User: The target is adenosylhomocysteine nucleosidase from Spirochaetaceae.

Target sequence: MVVVLAAMQQELDGIVQAQEHGWRPALQTRVTGVGKVMAAMTTQRIIDELAPQAVLMVGVAGGLNPRLSIGDVVVGAETLQHDLDVTALGIPRGTVPFTGYRWLAGDEQLLQAAKHTILPGKNEAGQPVQLHAGRILTGDQFMSRAAQQQHRYLVDELNGDAVDMESAAVAQVCVCNNIPHLVLRVISDTADGSARVDFWRFLPRAGQRIQQLTAAVLDAAGNRFMADR

Starting minibinder: GDDERKERRIRRLERRLRRLFRQLNRAMRRQVRLSQRARRSRGGGSPALRRAIRRVRRRIKRLMQQMADAFEQLVDVDPDAADRDFDLTED

Modelled complex:
Amino acid sequence: MVVVLAAMQQELDGIVQAQEHGWRPALQTRVTGVGKVMAAMTTQRIIDELAPQAVLMVGVAGGLNPRLSIGDVVVGAETLQHDLDVTALGIPRGTVPFTGYRWLAGDEQLLQAAKHTILPGKNEAGQPVQLHAGRILTGDQFMSRAAQQQHRYLVDELNGDAVDMESAAVAQVCVCNNIPHLVLRVISDTADGSARVDFWRFLPRAGQRIQQLTAAVLDAAGNRFMADR
Amino acid sequence: GDDERKERRIRRLERRLRRLFRQLNRAMRRQVRLSQRARRSRGGGSPALRRAIRRVRRRIKRLMQQMADAFEQLVDVDPDAADRDFDLTED
């Protein structure tokens, strides 16, 4: 079975509404809570309780890649904890010391399924919704203009496409448990001076885009990750 | 003066944001509880439970829109507010 995780119930509202109308009624959804600790704790609990064949982490994220507009999608080819910083000891940013983990790859088959989807609708710039497979950088901080000035390495060193607060934590737990995973993020803001306004304005609308993205990925993945009935 | 009017408007907007956040936080917690009940229930819960979920979902959407509008108005009056820390949990 596949489990879909999101930090907040609002990010799952589109999926839940579709299920109320008969769409994939056996698909399991769970709210992790916001931040790395909540996400990691919940992910491990869900793995222990449900033994999922795959985990999808869905939600909104701040856009770092200037080619992405609000409403566009980033699929996590790789994730990293950008605020895991032991650089004072000569250890590269995002490295989990003494484990070998740093960049955490999404499941290749799920990633390929996501890359071949076409999403309906338009982004906030009036263009067809873009889907970008790229780098999602996770840290326990909402990224705004002031925060970005202190975190220029997100783009300059790490080439991040999107920033969020849960994805790499979910990814790390999945990798540690040998559970296939993929992160799916809809851009809610561009992590700039208007990020707070844009976030609150977009979040109530995010659920539909998240459901469409989830449906497309699950459909493209086919029977490999069949949900229980 | 103009500075006094600007500062009074800022304080009013900040008080509104705090009220909205309290309402939003309560509504979001209620939605989680109702959603968990529906998940544990056969068929996704009773018609009454499903109606309650729809009502709280709509209320949350309205509150988020009002939060966005209030933040936008605050930034219009005081552009530095885009970077200022706020304690929305104060009474």

Expert: All structures here, and all verdicts on whether a swap strengthens, weakens or maintains binding, come from computation rather than measurement.

User: The binder's V75, in helix 2, has no consistent contact with the target. What does V75I do?

Expert: It ranks higher and becomes the working design. I75 just reaches the target's G193 and V197, so the extra carbon may help cover a nonpolar patch.

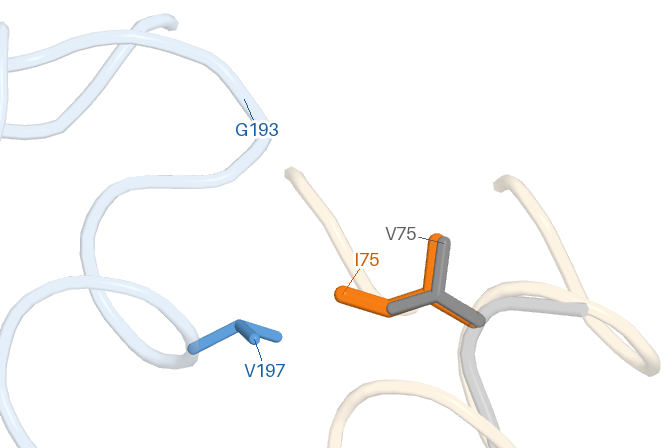
V75I beside the target's G193 and V197, with the old side chain gray, the new one orange and target residues blue. Throughout, dashed lines are the polar contacts of just the one model drawn; some don't hold up in repeat predictions, and the text doesn't count them.

User: What about M67F with A82K? M67 in helix 2 rests on the target's W200, and A82 in helix 3 on its G193.

Expert: The pair comes out far behind in the prediction. Both contacts persist, K82's backbone hydrogen-bonds to the target's R196, and the target's V197 trades binder E72 for F71. The contacts don't explain the drop or single out either swap.

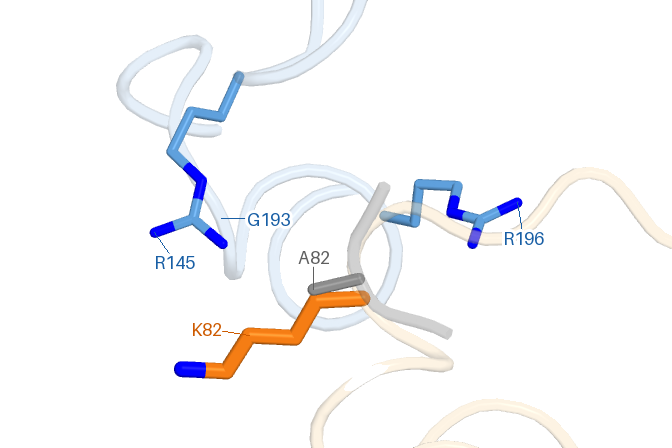
A82K with the target's R145, G193 and R196.

User: In helix 1, M28 touches the target's Q10, and R39 lies against the similarly charged target R30. How do M28N and R39Y fare together?

Expert: They rank much lower. N28 hydrogen-bonds to Q10, while Y39 only grazes R30. Removing the charge repulsion may not make up for lost packing, though either swap could be responsible.

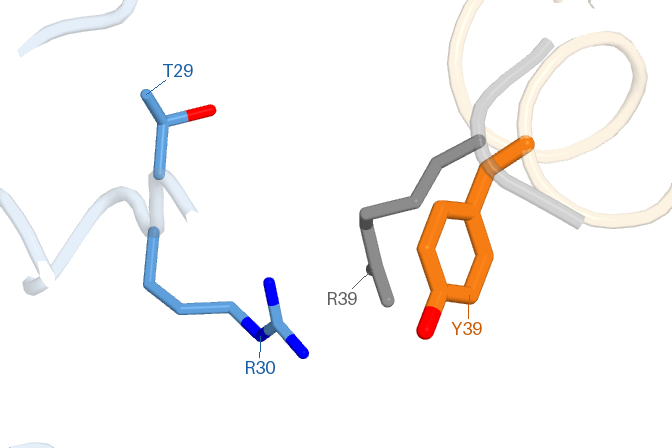
R39Y near the target's T29 and R30.

User: Also in helix 1, Q31 packs against the target's Q9 and hydrogen-bonds to its Q10 and D13, while S35 skims Q9. What happens with Q31Y and S35H?

Expert: The combination is predicted to be neutral and is not kept. Y31 lies against all three target residues and still hydrogen-bonds to D13, and H35 packs on Q9. These gains may offset losing binder M28's contact with Q10 and binder R57's salt bridge to the target's E20.

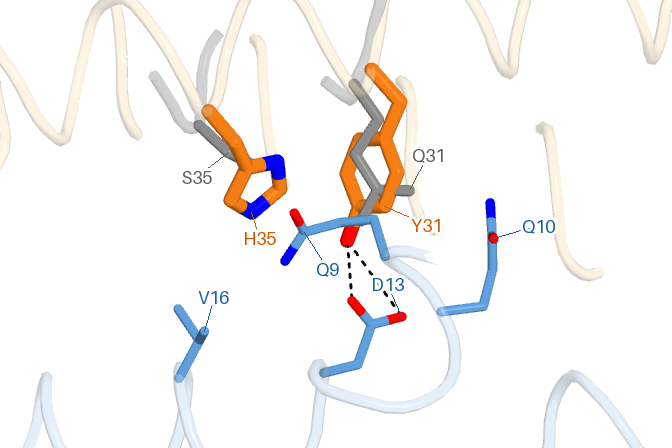
Q31Y and S35H with the target's Q9, Q10, D13 and V16.

User: And V32E? That helix 1 valine only brushes the target's Q9.

Expert: The ranking hardly moves, so the valine stays. E32 lightly touches the target's V31 instead, suggesting a peripheral position with room for a charge.

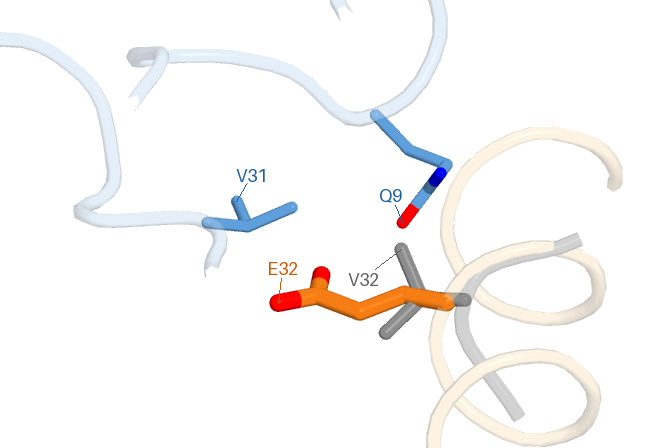
V32E near the target's Q9 and V31.

User: M64 in helix 2 packs against the target's Q10, W200, L203 and P204. What does M64S do?

Expert: The predicted effect is positive, and S64 joins I75 in the working design. Serine keeps only the W200 and P204 contacts, but binder M28 now reaches W200. A smaller side chain may let the binder's helices settle more closely around that tryptophan.

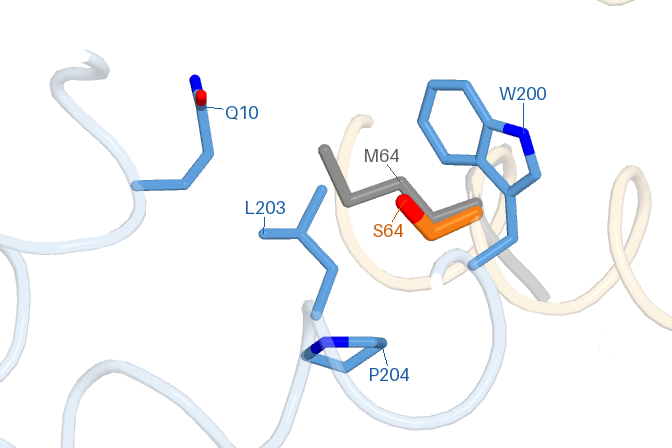
M64S among the target's Q10, W200, L203 and P204.

User: How does S35K fare, given the binder serine's light contact with the target's Q9?

Expert: It ranks lower. K35 packs against Q9, but binder M28 loses the target's W200. The long lysine may nudge helix 1, gaining a peripheral contact at the expense of a more central one.

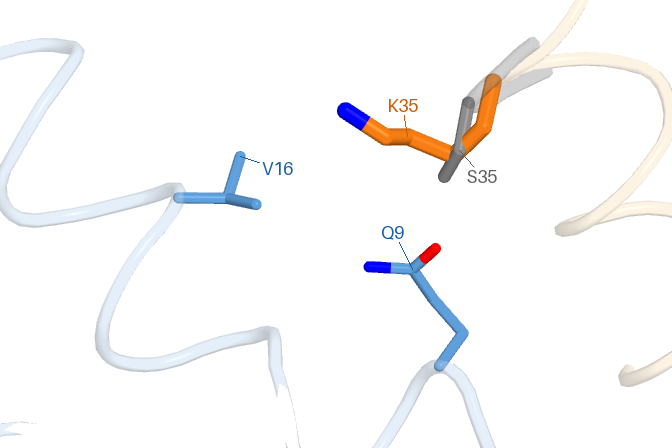
S35K near the target's Q9 and V16.

User: What about R39K with R84K? Binder R39 lies against the target's R30, and R84, in a loop, hydrogen-bonds through its backbone to the target's R196.

Expert: This variant comes out about level and is not adopted. K39 hydrogen-bonds to the target's T29, including its backbone, but remains near R30's positive charge. K84 keeps the backbone bond. Both swaps preserve charge, which probably makes them easy to accommodate.

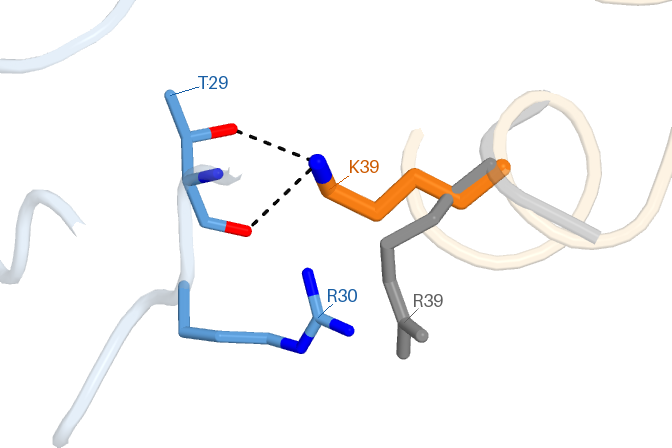
R39K with the target's T29 and R30.

User: E72 in helix 2 touches the target's V197 and forms a salt bridge with its R201. D83 in helix 3 forms one with the target's R145 and rests on its A146. What do E72K and D83E do?

Expert: Together they are predicted to be strongly deleterious. K72 still touches V197, but E83 only skims the target's R145, A146 and G193. Both salt bridges vanish, as do binder D69's bridge to R201 and binder F86's packing on the target's R196. Lysine probably repels R201, and glutamate may be too long for its site, but their effects can't be separated.

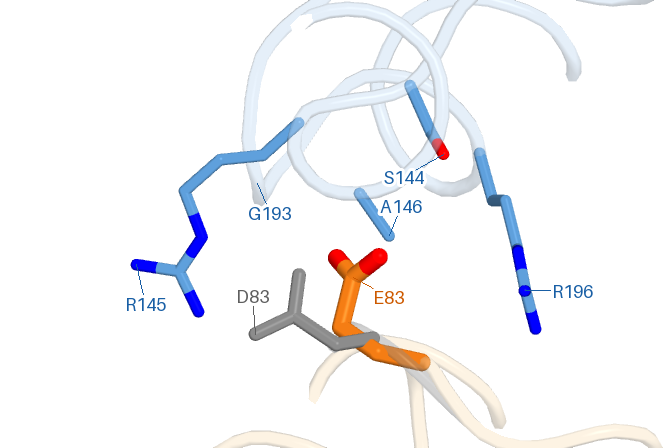
D83E with the target's S144, R145, A146, G193 and R196.

User: K61 in helix 2 leans on the target's P204. What about K61Q?

Expert: The prediction is essentially unchanged, and K61 stays. Glutamine also leans on P204, so this contact seems to depend on the side chain's carbons more than its charge.

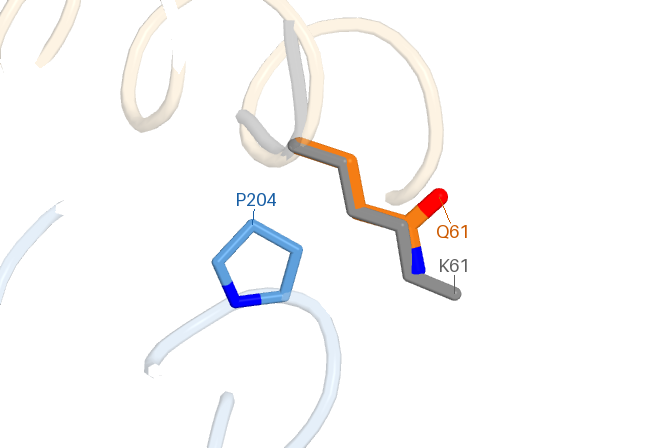
K61Q beside the target's P204.

User: How do Q31M and F86H fare? Binder Q31 contacts the target's Q9, Q10 and D13, and F86, in a loop, packs against its R196.

Expert: They rank far lower. M31 keeps the Q9 packing but neither hydrogen bond, H86 only grazes R196, and binder R57 loses its bridge to the target's E20. The missing hydrogen bonds are a plausible cause, though this variant alone can't assign blame.

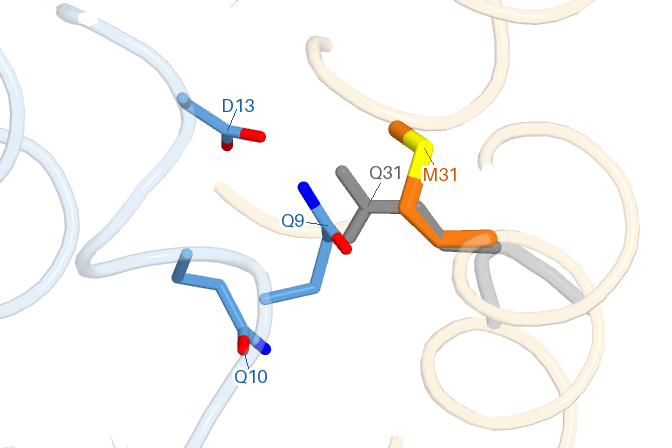
Q31M with the target's Q9, Q10 and D13.

User: What does D83F do to the binder aspartate that pairs with the target's R145 and touches its A146?

Expert: The predicted effect is strongly negative. The binder shifts, and F83 lands on the target's S194 and V197. Binder F21 gains the target's W200 while M28 loses it, binder Q31 loses its Q9 and Q10 contacts, and binder R39 approaches the target's positive R45. The salt bridge, which phenylalanine cannot form, likely helps hold the whole binder in position.

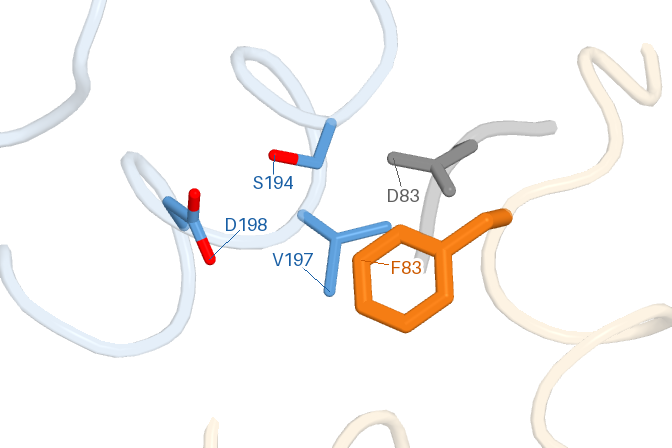
D83F with the target's S194, V197 and D198, the old binder laid onto the new pose.

User: Binder S64 touches the target's W200 and P204. What happens with S64Y?

Expert: It falls far behind in the prediction. Y64 keeps both contacts, adds the target's L203 and hydrogen-bonds to its Q10. However, binder M28 loses W200 and binder A68 loses the target's V197. Serine ranks above both methionine and tyrosine, which suggests that bulk here props the surfaces apart.

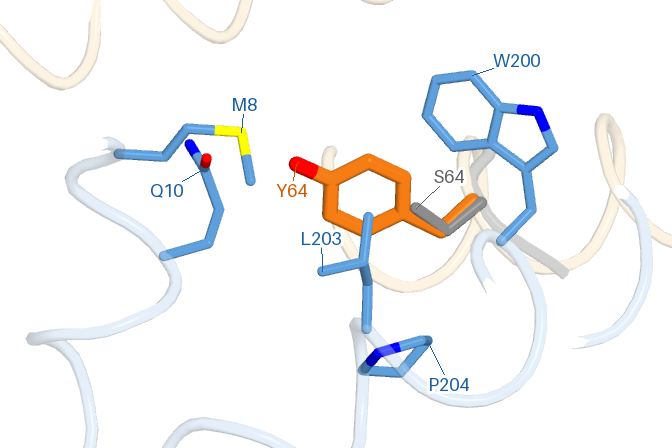
S64Y among the target's M8, Q10, W200, L203 and P204.

User: And F86H alone, replacing the binder ring that rests on the target's R196?

Expert: It is predicted to be neutral, and F86 is retained. H86 hydrogen-bonds to R196, apparently a fair exchange for the packing. The earlier large drop therefore points to Q31M, alone or in combination with the histidine.

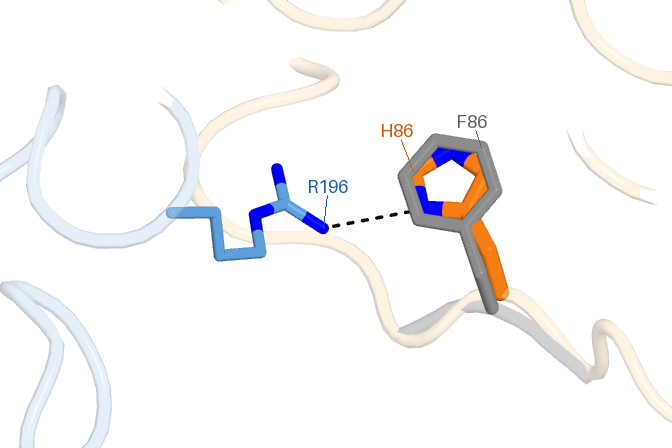
F86H beside the target's R196.

User: What about Q31S with E72D? Binder Q31 contacts the target's Q9, Q10 and D13, and E72 its V197 and R201.

Expert: The pair ranks much lower, and the binder changes position. S31 makes no lasting contact, while D72 keeps the R201 bridge but leaves V197. Binder R57 loses D13, and binder M28 loses the target's W200. Serine is probably too short to reach glutamine's partners, although shortening E72 may contribute.

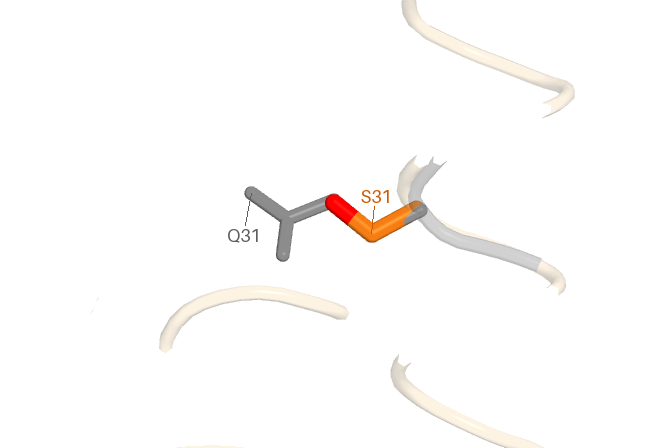
Q31S, with the old binder laid onto the new pose and no target residue close enough to draw.

User: L24 in helix 1 packs against the target's W200, and Q65 in helix 2 skims its W200 and R201. How do L24V and Q65L fare?

Expert: They are predicted to be beneficial, and both enter the working design. V24 keeps the W200 contact, L65 packs on the target's P204, and binder D83 gains a hydrogen bond to the backbone of the target's A146. Leucine suits proline's nonpolar ring and valine may ease crowding, but neither swap can take the credit alone.

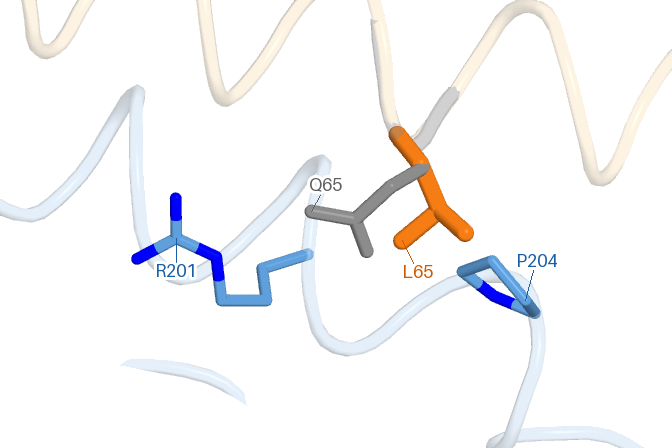
Q65L near the target's R201 and P204.

User: Which design is best overall?

Expert: The one carrying L24V, M64S, Q65L and V75I. It ranks far higher than the start, and its interface is predicted with confidence.

Final sequence: GDDERKERRIRRLERRLRRLFRQVNRAMRRQVRLSQRARRSRGGGSPALRRAIRRVRRRIKRLSLQMADAFEQLIDVDPDAADRDFDLTED

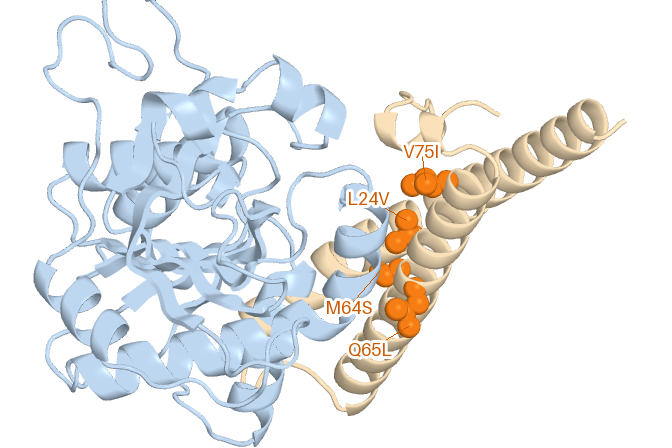
The final complex, with the target pale blue, the binder pale orange and side chains that differ from the start as orange spheres.

User: What does this target want from a binder?

Expert: The predictions favor close, mostly nonpolar packing around the target's W200, supplied by binder V24, M28, M67, A68 and F71, with a small residue at 64. Nonpolar side chains at binder positions 65 and 75 appear to suit the target's P204 and V197.

Around that core, they favor keeping the polar anchors. The binder's D83 and E72 pair with the target's R145 and R201, and binder R57 pairs with its D13 and E20. Binder position 31 seems to need a side chain long enough to hydrogen-bond to D13, as glutamine and tyrosine do. The target's R196 accepts phenylalanine or histidine at binder position 86, and binder positions 32 and 61 also show some latitude.

The predictions disfavor bulk at binder position 64, lysine at 35, and variants that break the salt bridges at 72 and 83 or remove all hydrogen bonding at 31. A new contact is no assurance of tighter predicted binding, especially if it pulls binder M28 off the target's W200.